Recognition of a cupin surface by a helical minibinder

A protein surface that mixes hydrocarbon with charge poses two demands at once. A partner has to cover the nonpolar side chains closely enough to displace water, while compensating any polar group that loses its water in the process. The target here, a quercetin dioxygenase-like cupin family protein, presents such a mixture across its strands, loops and a helical segment. The binder is a 67-residue minibinder with three helices.

Target sequence: MRRLLITTAVYAAFLLPAQAAETPLAAKSAKVTVVFDQALPNVPGKSMKGVLVEYGPGGFTPAHTHAHSAFIYATVLEGAIRSQVNDGPAKVYQKGENFSEKPGDRHAVSSNASDTEPAKLLAVFVVDTADTELTTLIK

Starting binder sequence: QRKFTGPKDPAEEILMYLNEAESPEEAEEVYEEIREAFAEYGGEPSDIRFAKNAYEYYKEELEAEAQ

This is the structural model for those sequences.
């Protein structure tokens, strides 16, 4: 009766590979929140806006442009972000790294670089105060 | 007959072709072509998942537009 341990050991070895199989598919496109919005007192007619973009695993934003007047500084707050501006190189930016977008730039790819971990991107706009539509999907 | 030019970073091509689809059926055709390309050149796991997530997003958008 005590030699059933052989079957238990085989079972334990079988379990280790199986634990890595399922990746959650509950990815969402993006949760976008304006977290800062202030007219610049030292630059008449311009505002600074902070936009927090949160990606679940595998999340992305469809290709888009920004407000015509916008210059954007973007920094990774958490996880890793894949980003491609215009026809430039697609790059993966780690936490603390940054990129920028000039007025008229196309944001061709913006996505979570991980299919298992969340990511956060803070996009800081300097933009004409009157230019209120910050993002336009490319169709 | 869409072509994926190779595996350097397929994300822009994936989004471009899916964005051009005009029906859920066309989005599915594009996705099958993407899957065939991955099978041919050996797509990275993160790109394969990205393609699936993008396909599902555009298909759902197209289905919603048809309502």
């Amino acid at each position: 009766m005590r030699r059933l341990l052989i079957t238990t050991a085989v079972y334990a070895a079988f379990l280790l590979p199986a634990q890595a199989a399922e990746t959650p598919l509950a990815a969402k496109s993006a949760k976008v929140t304006v977290v800062f919005d202030q007219a610049l007192p030292n630059v008449p007619g311009k505002s600074m806006k902070g936009v927090l973009v949160e990606y679940g695993p595998g999340g992305f934003t469809p290709a888009h442009t920004h407000a015509h007047s916008a210059f954007i500084y973007a920094t990774v707050l958490e996880g890793a972000i894949r980003s491609q501006v215009n026809d430039g190189p697609a790059k993966v930016y780690q936490k603390g790294e940054n990129f920028s977008e000039k007025p008229g730039d196309r944001h061709a790819v913006s996505s979570n670089a991980s299919d298992t971990e969340p990511a956060k991107l803070l996009a800081v706009f300097v933009v004409d105060t009157a230019d209120t539509e910050l993002t336009t999907l490319i169709k | 007959q869409r072509k994926f030019t190779g595996p350097k970073d397929p994300a822009e091509e994936i989004l471009m072709y899916l964005n051009e689809a005009e029906s859920p059926e066309e989005a599915e055709e594009v996705y099958e072509e993407i899957r065939e390309a991955f099978a041919e050149y050996g797509g990275e796991p993160s790109d394969i998942r990205f393609a699936k997530n993008a396909y599902e997003y555009y298909k759902e958008e197209l289905e919603a537009e048809a309502q």

All structures are modeled, and every effect on binding is an estimate that no experiment has tested. Each mutant carries substitutions in the binder and is compared with the template, meaning the best design up to that point. The first template is the starting design, for which modeling finds no reliable placement on the target.

Mutant 1. The variant carrying A11S in helix 1 and L62F in helix 3 is predicted to bind less tightly than the template. One substitution adds a hydroxyl, and the other exchanges a branched side chain for an aromatic ring. Neither design has a dependable bound structure, so contacts cannot explain the difference. Both substitutions are dropped.

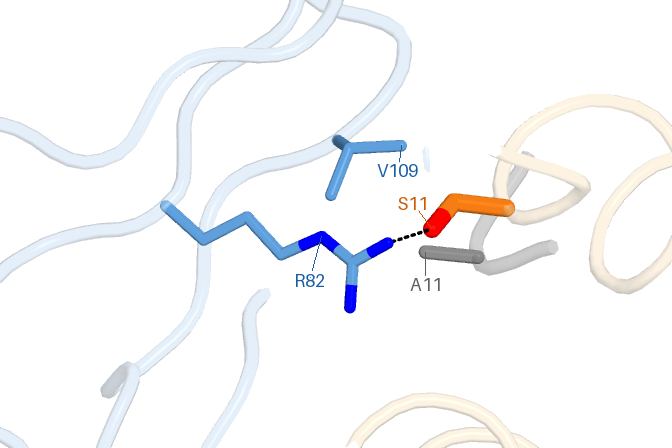
Binder substitution A11S is shown with target R82 and V109, with the old side chain gray, the new one orange and the target residues blue. Only one of the repeated predictions is pictured each time, with dashes for its possible hydrogen bonds; the description keeps to bonds found in a majority of the models.

Mutant 2. In silico, A11S together with A54M and L62Q in helix 3 should lower affinity for the target. The binder again lacks a settled position. Serine 11 is common to this mutant and the preceding one, but it is not tested alone and cannot be singled out as the cause. The starting design remains the template.

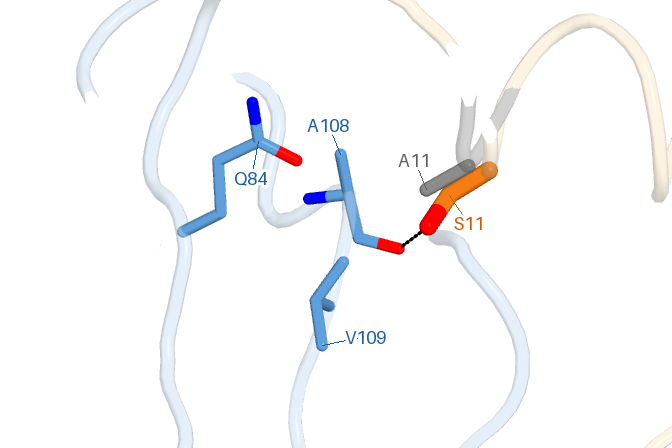
A11S is shown with target Q84, A108 and V109, with the old binder laid onto the new pose.

Mutant 3. The predicted outcome of S46M, in helix 3, is a gain in binding. A defined complex now appears, in which binder M46 lies against target R82, V92 and A113. Methionine is longer and less polar than serine, and its flexible chain can fit against both small hydrophobic residues and the hydrocarbon stem of an arginine. This added packing probably anchors the helix. The mutant becomes the template.

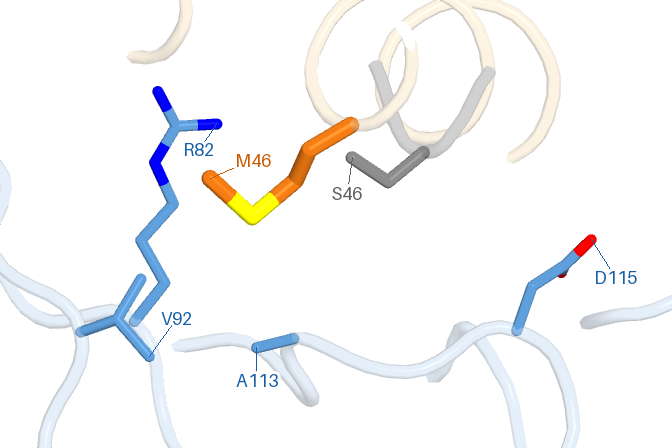
S46M is shown with target R82, V92, A113 and D115.

Mutant 4. The variant with E12M in helix 1 and N53E in helix 3 is predicted to be a far weaker binder than the template. In the template, binder E12 forms a salt bridge with target R106, hydrogen-bonds to Q84 and rests against Q84 and A108, although the like charge of target D87 is close. Binder N53 touches target G58 and hydrogen-bonds to its backbone. The mutant has no reliable placement. Methionine cannot form the salt bridge, and glutamate lacks the hydrogen-bond donor of asparagine, so either change could contribute. Neither is kept.

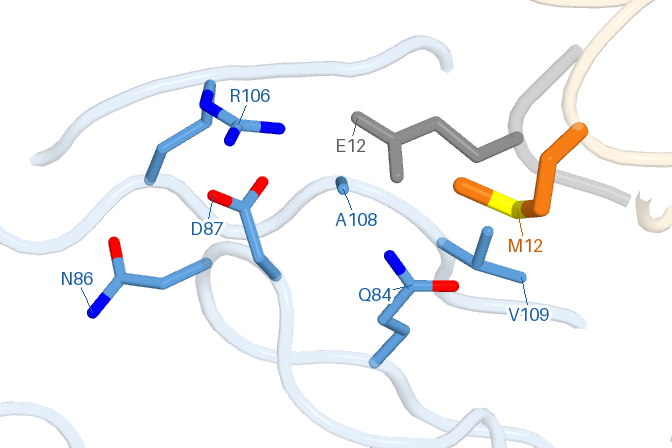
E12M is laid onto the earlier design's pose, among target Q84, D87, R106 and A108.

Mutant 5. With D9S in the loop before helix 1 and A11P in that helix, the binder is expected to hold the target far more tightly than the template does. Binder D9 only grazes target P89 and A90, whereas S9 hydrogen-bonds to target Q84. Binder P11 keeps alanine's contact with target V109 and also reaches R82. The binder shifts, bringing its K8 near the like charge of target R106, and its E12 loses packing against target Q84 while keeping the hydrogen bond. Proline is well tolerated at the start of a helix and may add both rigidity and nonpolar surface, but its contribution cannot be separated from that of serine. Both substitutions join M46 in the template.

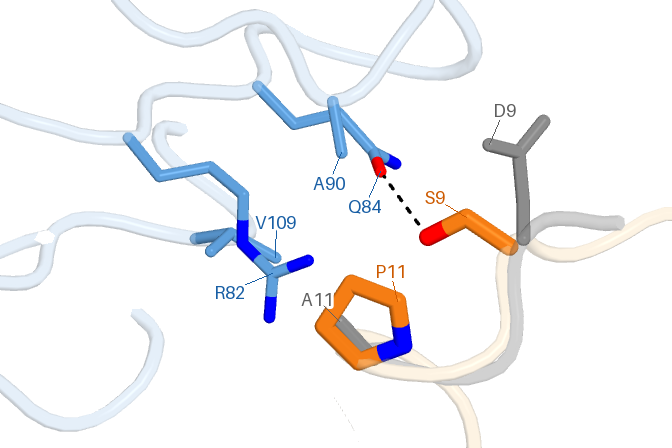
A11P and D9S are shown with target R82, Q84, A90 and V109, with the old binder laid onto the new pose.

Mutant 6. In silico, E12L should sharply lower affinity. The template's E12 pairs with target R106, hydrogen-bonds to Q84 and touches A108, while the leucine variant has no well-defined complex. Leucine could in principle cover target A108 and would relieve any repulsion from D87. The result suggests that the carboxylate's polar interactions are worth much more than either benefit. E12 stays.

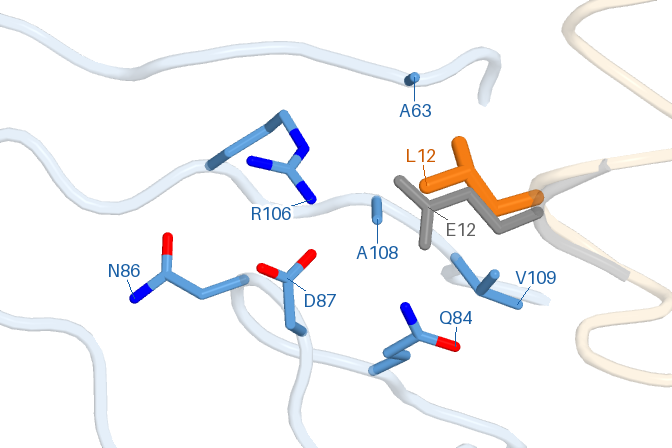
E12L is laid onto the earlier design's pose, with target Q84, D87, R106 and A108 among the residues drawn.

Mutant 7. The computed outcome of R2K with M46I is a large loss of binding. Binder position 2, in the N-terminal loop, makes no lasting target contact with either side chain. At position 46, methionine lies against target R82 and V92, whereas isoleucine meets A113 instead. The binder moves, its S9 loses the hydrogen bond to target Q84, and its K8 leaves the vicinity of target R106. A shorter, beta-branched side chain may be unable to follow methionine's path, although an effect of R2K is not excluded. The template is unchanged.

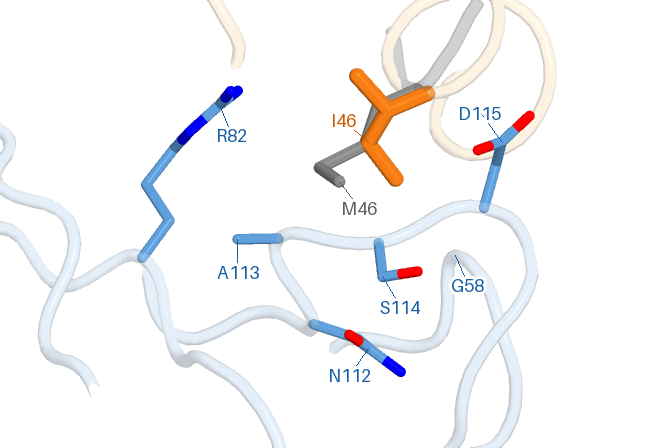
M46I is shown with target R82, A113 and D115, with the old binder laid onto the new pose.

Mutant 8. The R2Q and E12F variant is modeled as a much weaker binder than the template. Binder R2 has no persistent contact to lose, but replacing E12 removes the partner of target Q84 and R106, and the mutant cannot be placed with confidence. Methionine, leucine and phenylalanine at position 12 all accompany large losses. Only leucine is tested alone, but the pattern suggests that hydrophobic bulk cannot replace the carboxylate. Both substitutions are discarded.

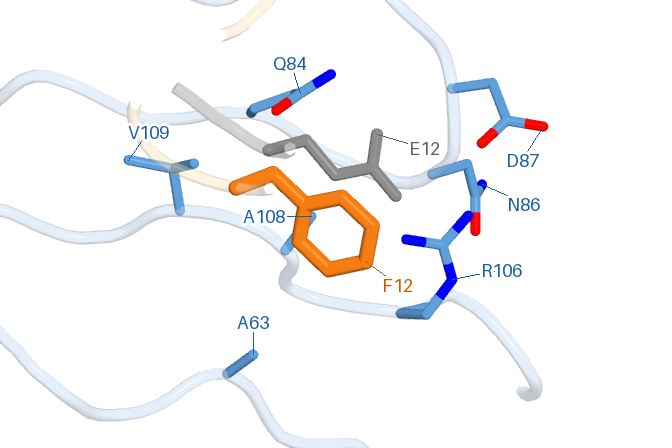
E12F is shown with target residues including Q84, D87, R106 and A108.

Mutant 9. The variant combining K8E in the loop with E33D and E36Q in helix 2 is predicted to bind far less tightly than the template. Reversing the charge of binder K8 removes a possible repulsion from target R106, but E8 forms no salt bridge or other stable contact. Binder positions 33 and 36 have no steady partner before or after. The pose changes, and binder S9 loses its hydrogen bond to target Q84. Removing an apparently unfavorable charge pair therefore guarantees nothing, though the responsible substitution is unknown. None is retained.

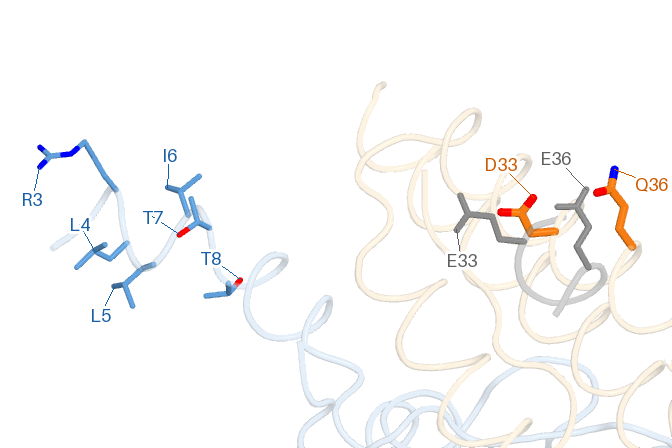
E36Q and E33D are shown with target residues R3 through T8.

Mutant 10. In silico, R35G in helix 2 should greatly reduce affinity. Neither arginine nor glycine makes a sustained contact with the target, yet the binder changes position. The contacts do not explain this result. Glycine favors helices poorly, so a less stable scaffold is one possibility. R35 is kept.

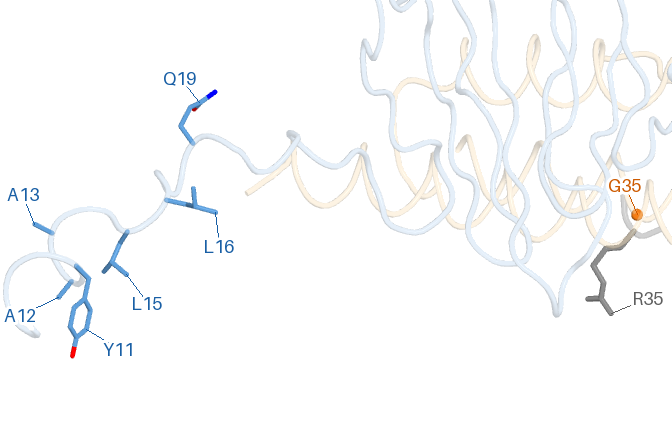
R35G is shown with target Y11, A12, A13, L15, L16 and Q19.

Mutant 11. The predicted outcome of V30I in helix 2, with A54V and E60Y in helix 3, is a gain in binding. Binder position 30 stays out of the interface, and V54 meets target F60 as alanine does, but with a larger nonpolar group. Binder E60 has no regular partner, whereas Y60 lies against target T23, P24 and L25, a largely nonpolar stretch suited to an aromatic ring. As the pose adjusts, binder L15 gains contact with target V109 and binder Y57 with target L25, while binder N53 gives up its hydrogen bond to the backbone of target G58. Broader hydrophobic coverage plausibly explains the gain, though no substitution is isolated. All three enter the template.

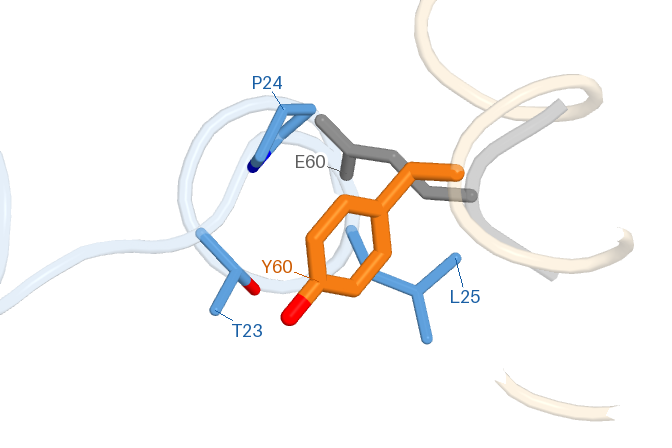
E60Y is shown with target T23, P24 and L25.

Mutant 12. The N53E variant is predicted to be a far weaker binder than the template. Binder N53 now hydrogen-bonds to both K28 and D115 of the target and touches G58. Glutamate keeps the G58 contact and forms a salt bridge with K28, but loses the bond to D115. Elsewhere, binder Y60 parts from target T23 and P24, and binder K8 from target R106. An amide can both accept a hydrogen bond from lysine and donate one to aspartate, whereas a carboxylate suits only the lysine. That mismatch probably outweighs the new salt bridge. N53 stays.

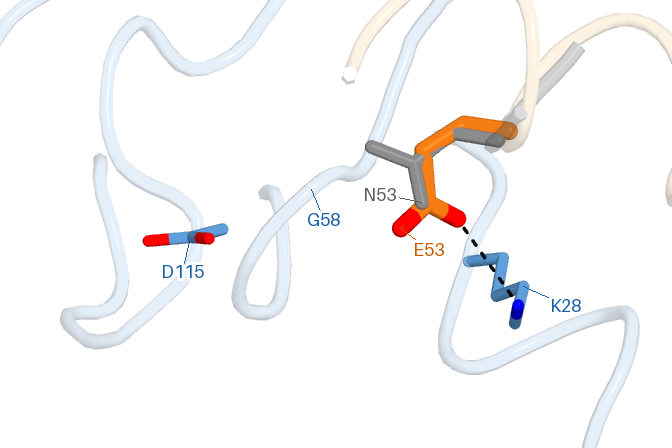
N53E is shown with target K28, G58 and D115.

Mutant 13. The Y57I variant, altered in helix 3, is expected to bind much less tightly than the template. Tyrosine spans target L25, F60 and P62; isoleucine keeps L25 and F60 but exchanges P62 for K28. Binder L15, M16 and F50 gain contacts with target A63, I138 and V109, respectively. Against this, binder P11 leaves target R82, binder Y60 leaves target T23, and binder E12 loses its hydrogen bond to target Q84. The broad ring may seat the binder in a way that scattered new contacts cannot replace. Y57 is retained.

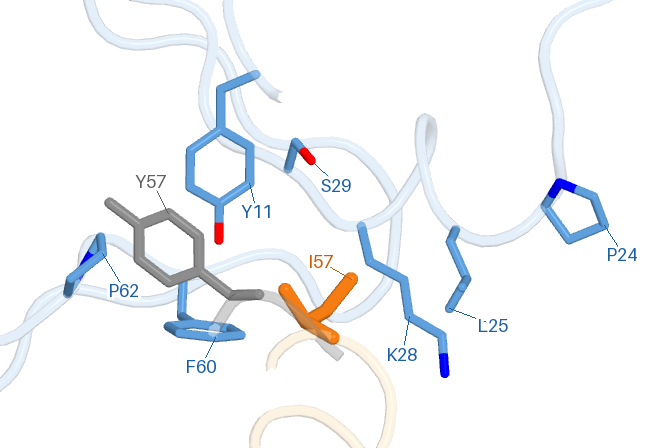
Y57I is shown with target residues including L25, K28, F60 and P62.

Mutant 14. In silico, N19E in helix 1 with M46F and N53L should lower affinity steeply. In the template, binder N19 merely brushes target I138 and K139, binder M46 rests on target R82 and V92, and binder N53 links target K28 and D115. The mutant has no dependable binding mode. Leucine cannot make the amide's hydrogen bonds, and a rigid phenyl ring may fit poorly where methionine bends, but the effects cannot be separated. The template stands.

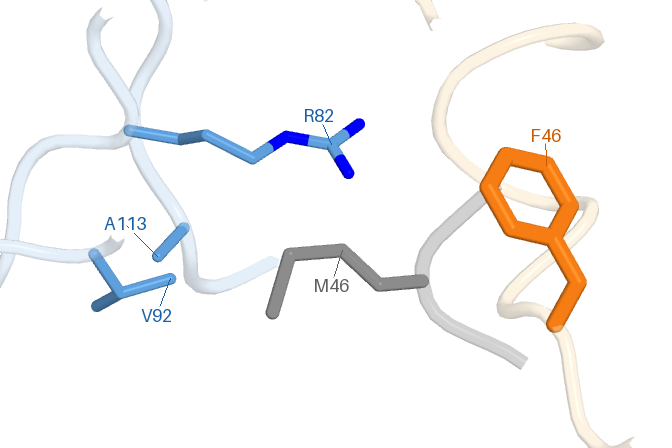
M46F is laid onto the earlier design's pose, beside target R82, V92 and A113.

Mutant 15. The computed outcome of S9Y, F50W and Y60F is a large loss of binding. The template's S9 hydrogen-bonds to target Q84, its F50 in helix 3 covers target F60 and S111, and its Y60 lies along target T23, P24 and L25. No convincing complex forms with the mutant. The larger side chains at positions 9 and 50 may crowd the interface, and the missing hydroxyl at position 60 may also matter. None of these substitutions is carried forward.

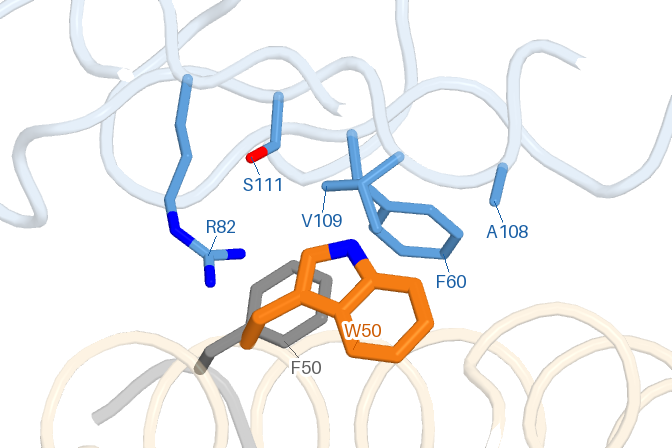
F50W is shown with target F60, R82, A108, V109 and S111.

Mutant 16. The P11E and M46D variant is predicted to be a much weaker binder than the template. Binder P11 and M46 both lean on target R82, and they also touch target V109 and V92, respectively. With acids at both positions, the binder loses its defined placement. Although an arginine is nearby, these positions seem to need nonpolar contact, perhaps because stripping water from a carboxylate beside valine is costly. Both substitutions are rejected.

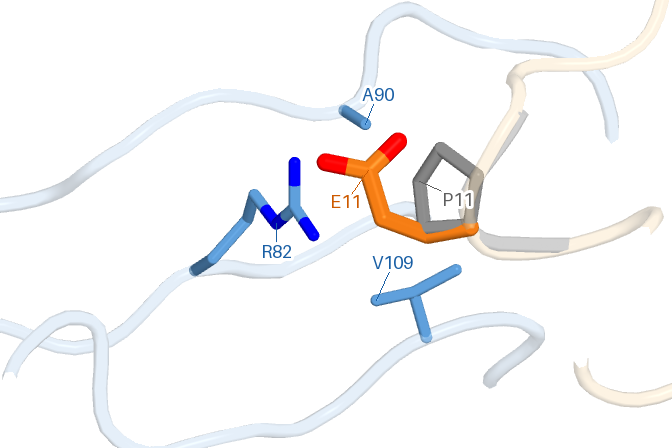
P11E is laid onto the earlier design's pose, beside target R82, A90 and V109.

The best design overall is mutant 11, which carries D9S, A11P, V30I, S46M, A54V and E60Y. Its interface is modeled with confidence, and its predicted binding is far stronger than that of the starting design.

Final binder sequence: QRKFTGPKSPPEEILMYLNEAESPEEAEEIYEEIREAFAEYGGEPMDIRFAKNVYEYYKYELEAEAQ

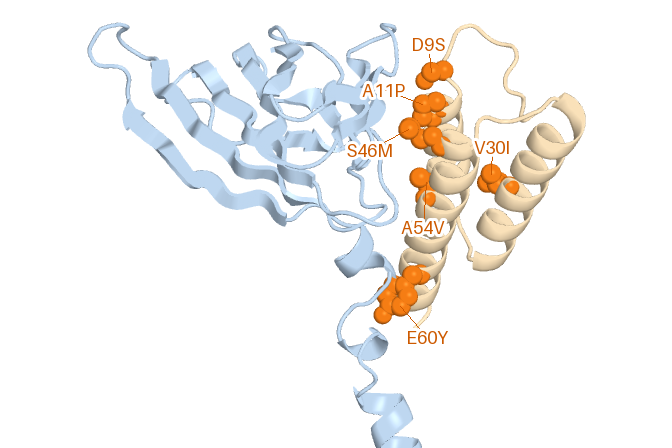
The whole final complex is shown with the target pale blue, the binder pale orange and the side chains that differ from the start as orange spheres.

The predictions favor a binder that lays a nonpolar face of helix 3 across this target. Flexible M46 meets target R82 and V92, F50 and V54 cover target F60, and aromatic Y57 spans target L25, F60 and P62. Binder Y60 extends this face to target T23, P24 and L25, with binder E61 also touching L25. From helix 1, compact P11 and aliphatic L15 cover target V109.

Around this packing, the predictions favor closely matched polar groups: a carboxylate at binder position 12 for target R106 and Q84, a small hydroxyl side chain at 9 for target Q84, and a neutral amide at 53 between target K28 and D115. Binder D47 and R49 form salt bridges with target R82 and D115, respectively, although neither is varied. The interface evidence is most direct at binder positions 12, 46, 53 and 57, where substitutions are made singly.

The predictions disfavor hydrophobic residues at binder position 12, an acid at 53, isoleucine at 57 and glycine at 35, even though that position lies outside the interface. On the less certain evidence of combined substitutions, they also disfavor acids at 11 and 46, beta-branched or aromatic replacements for M46, and added bulk at 9 and 50.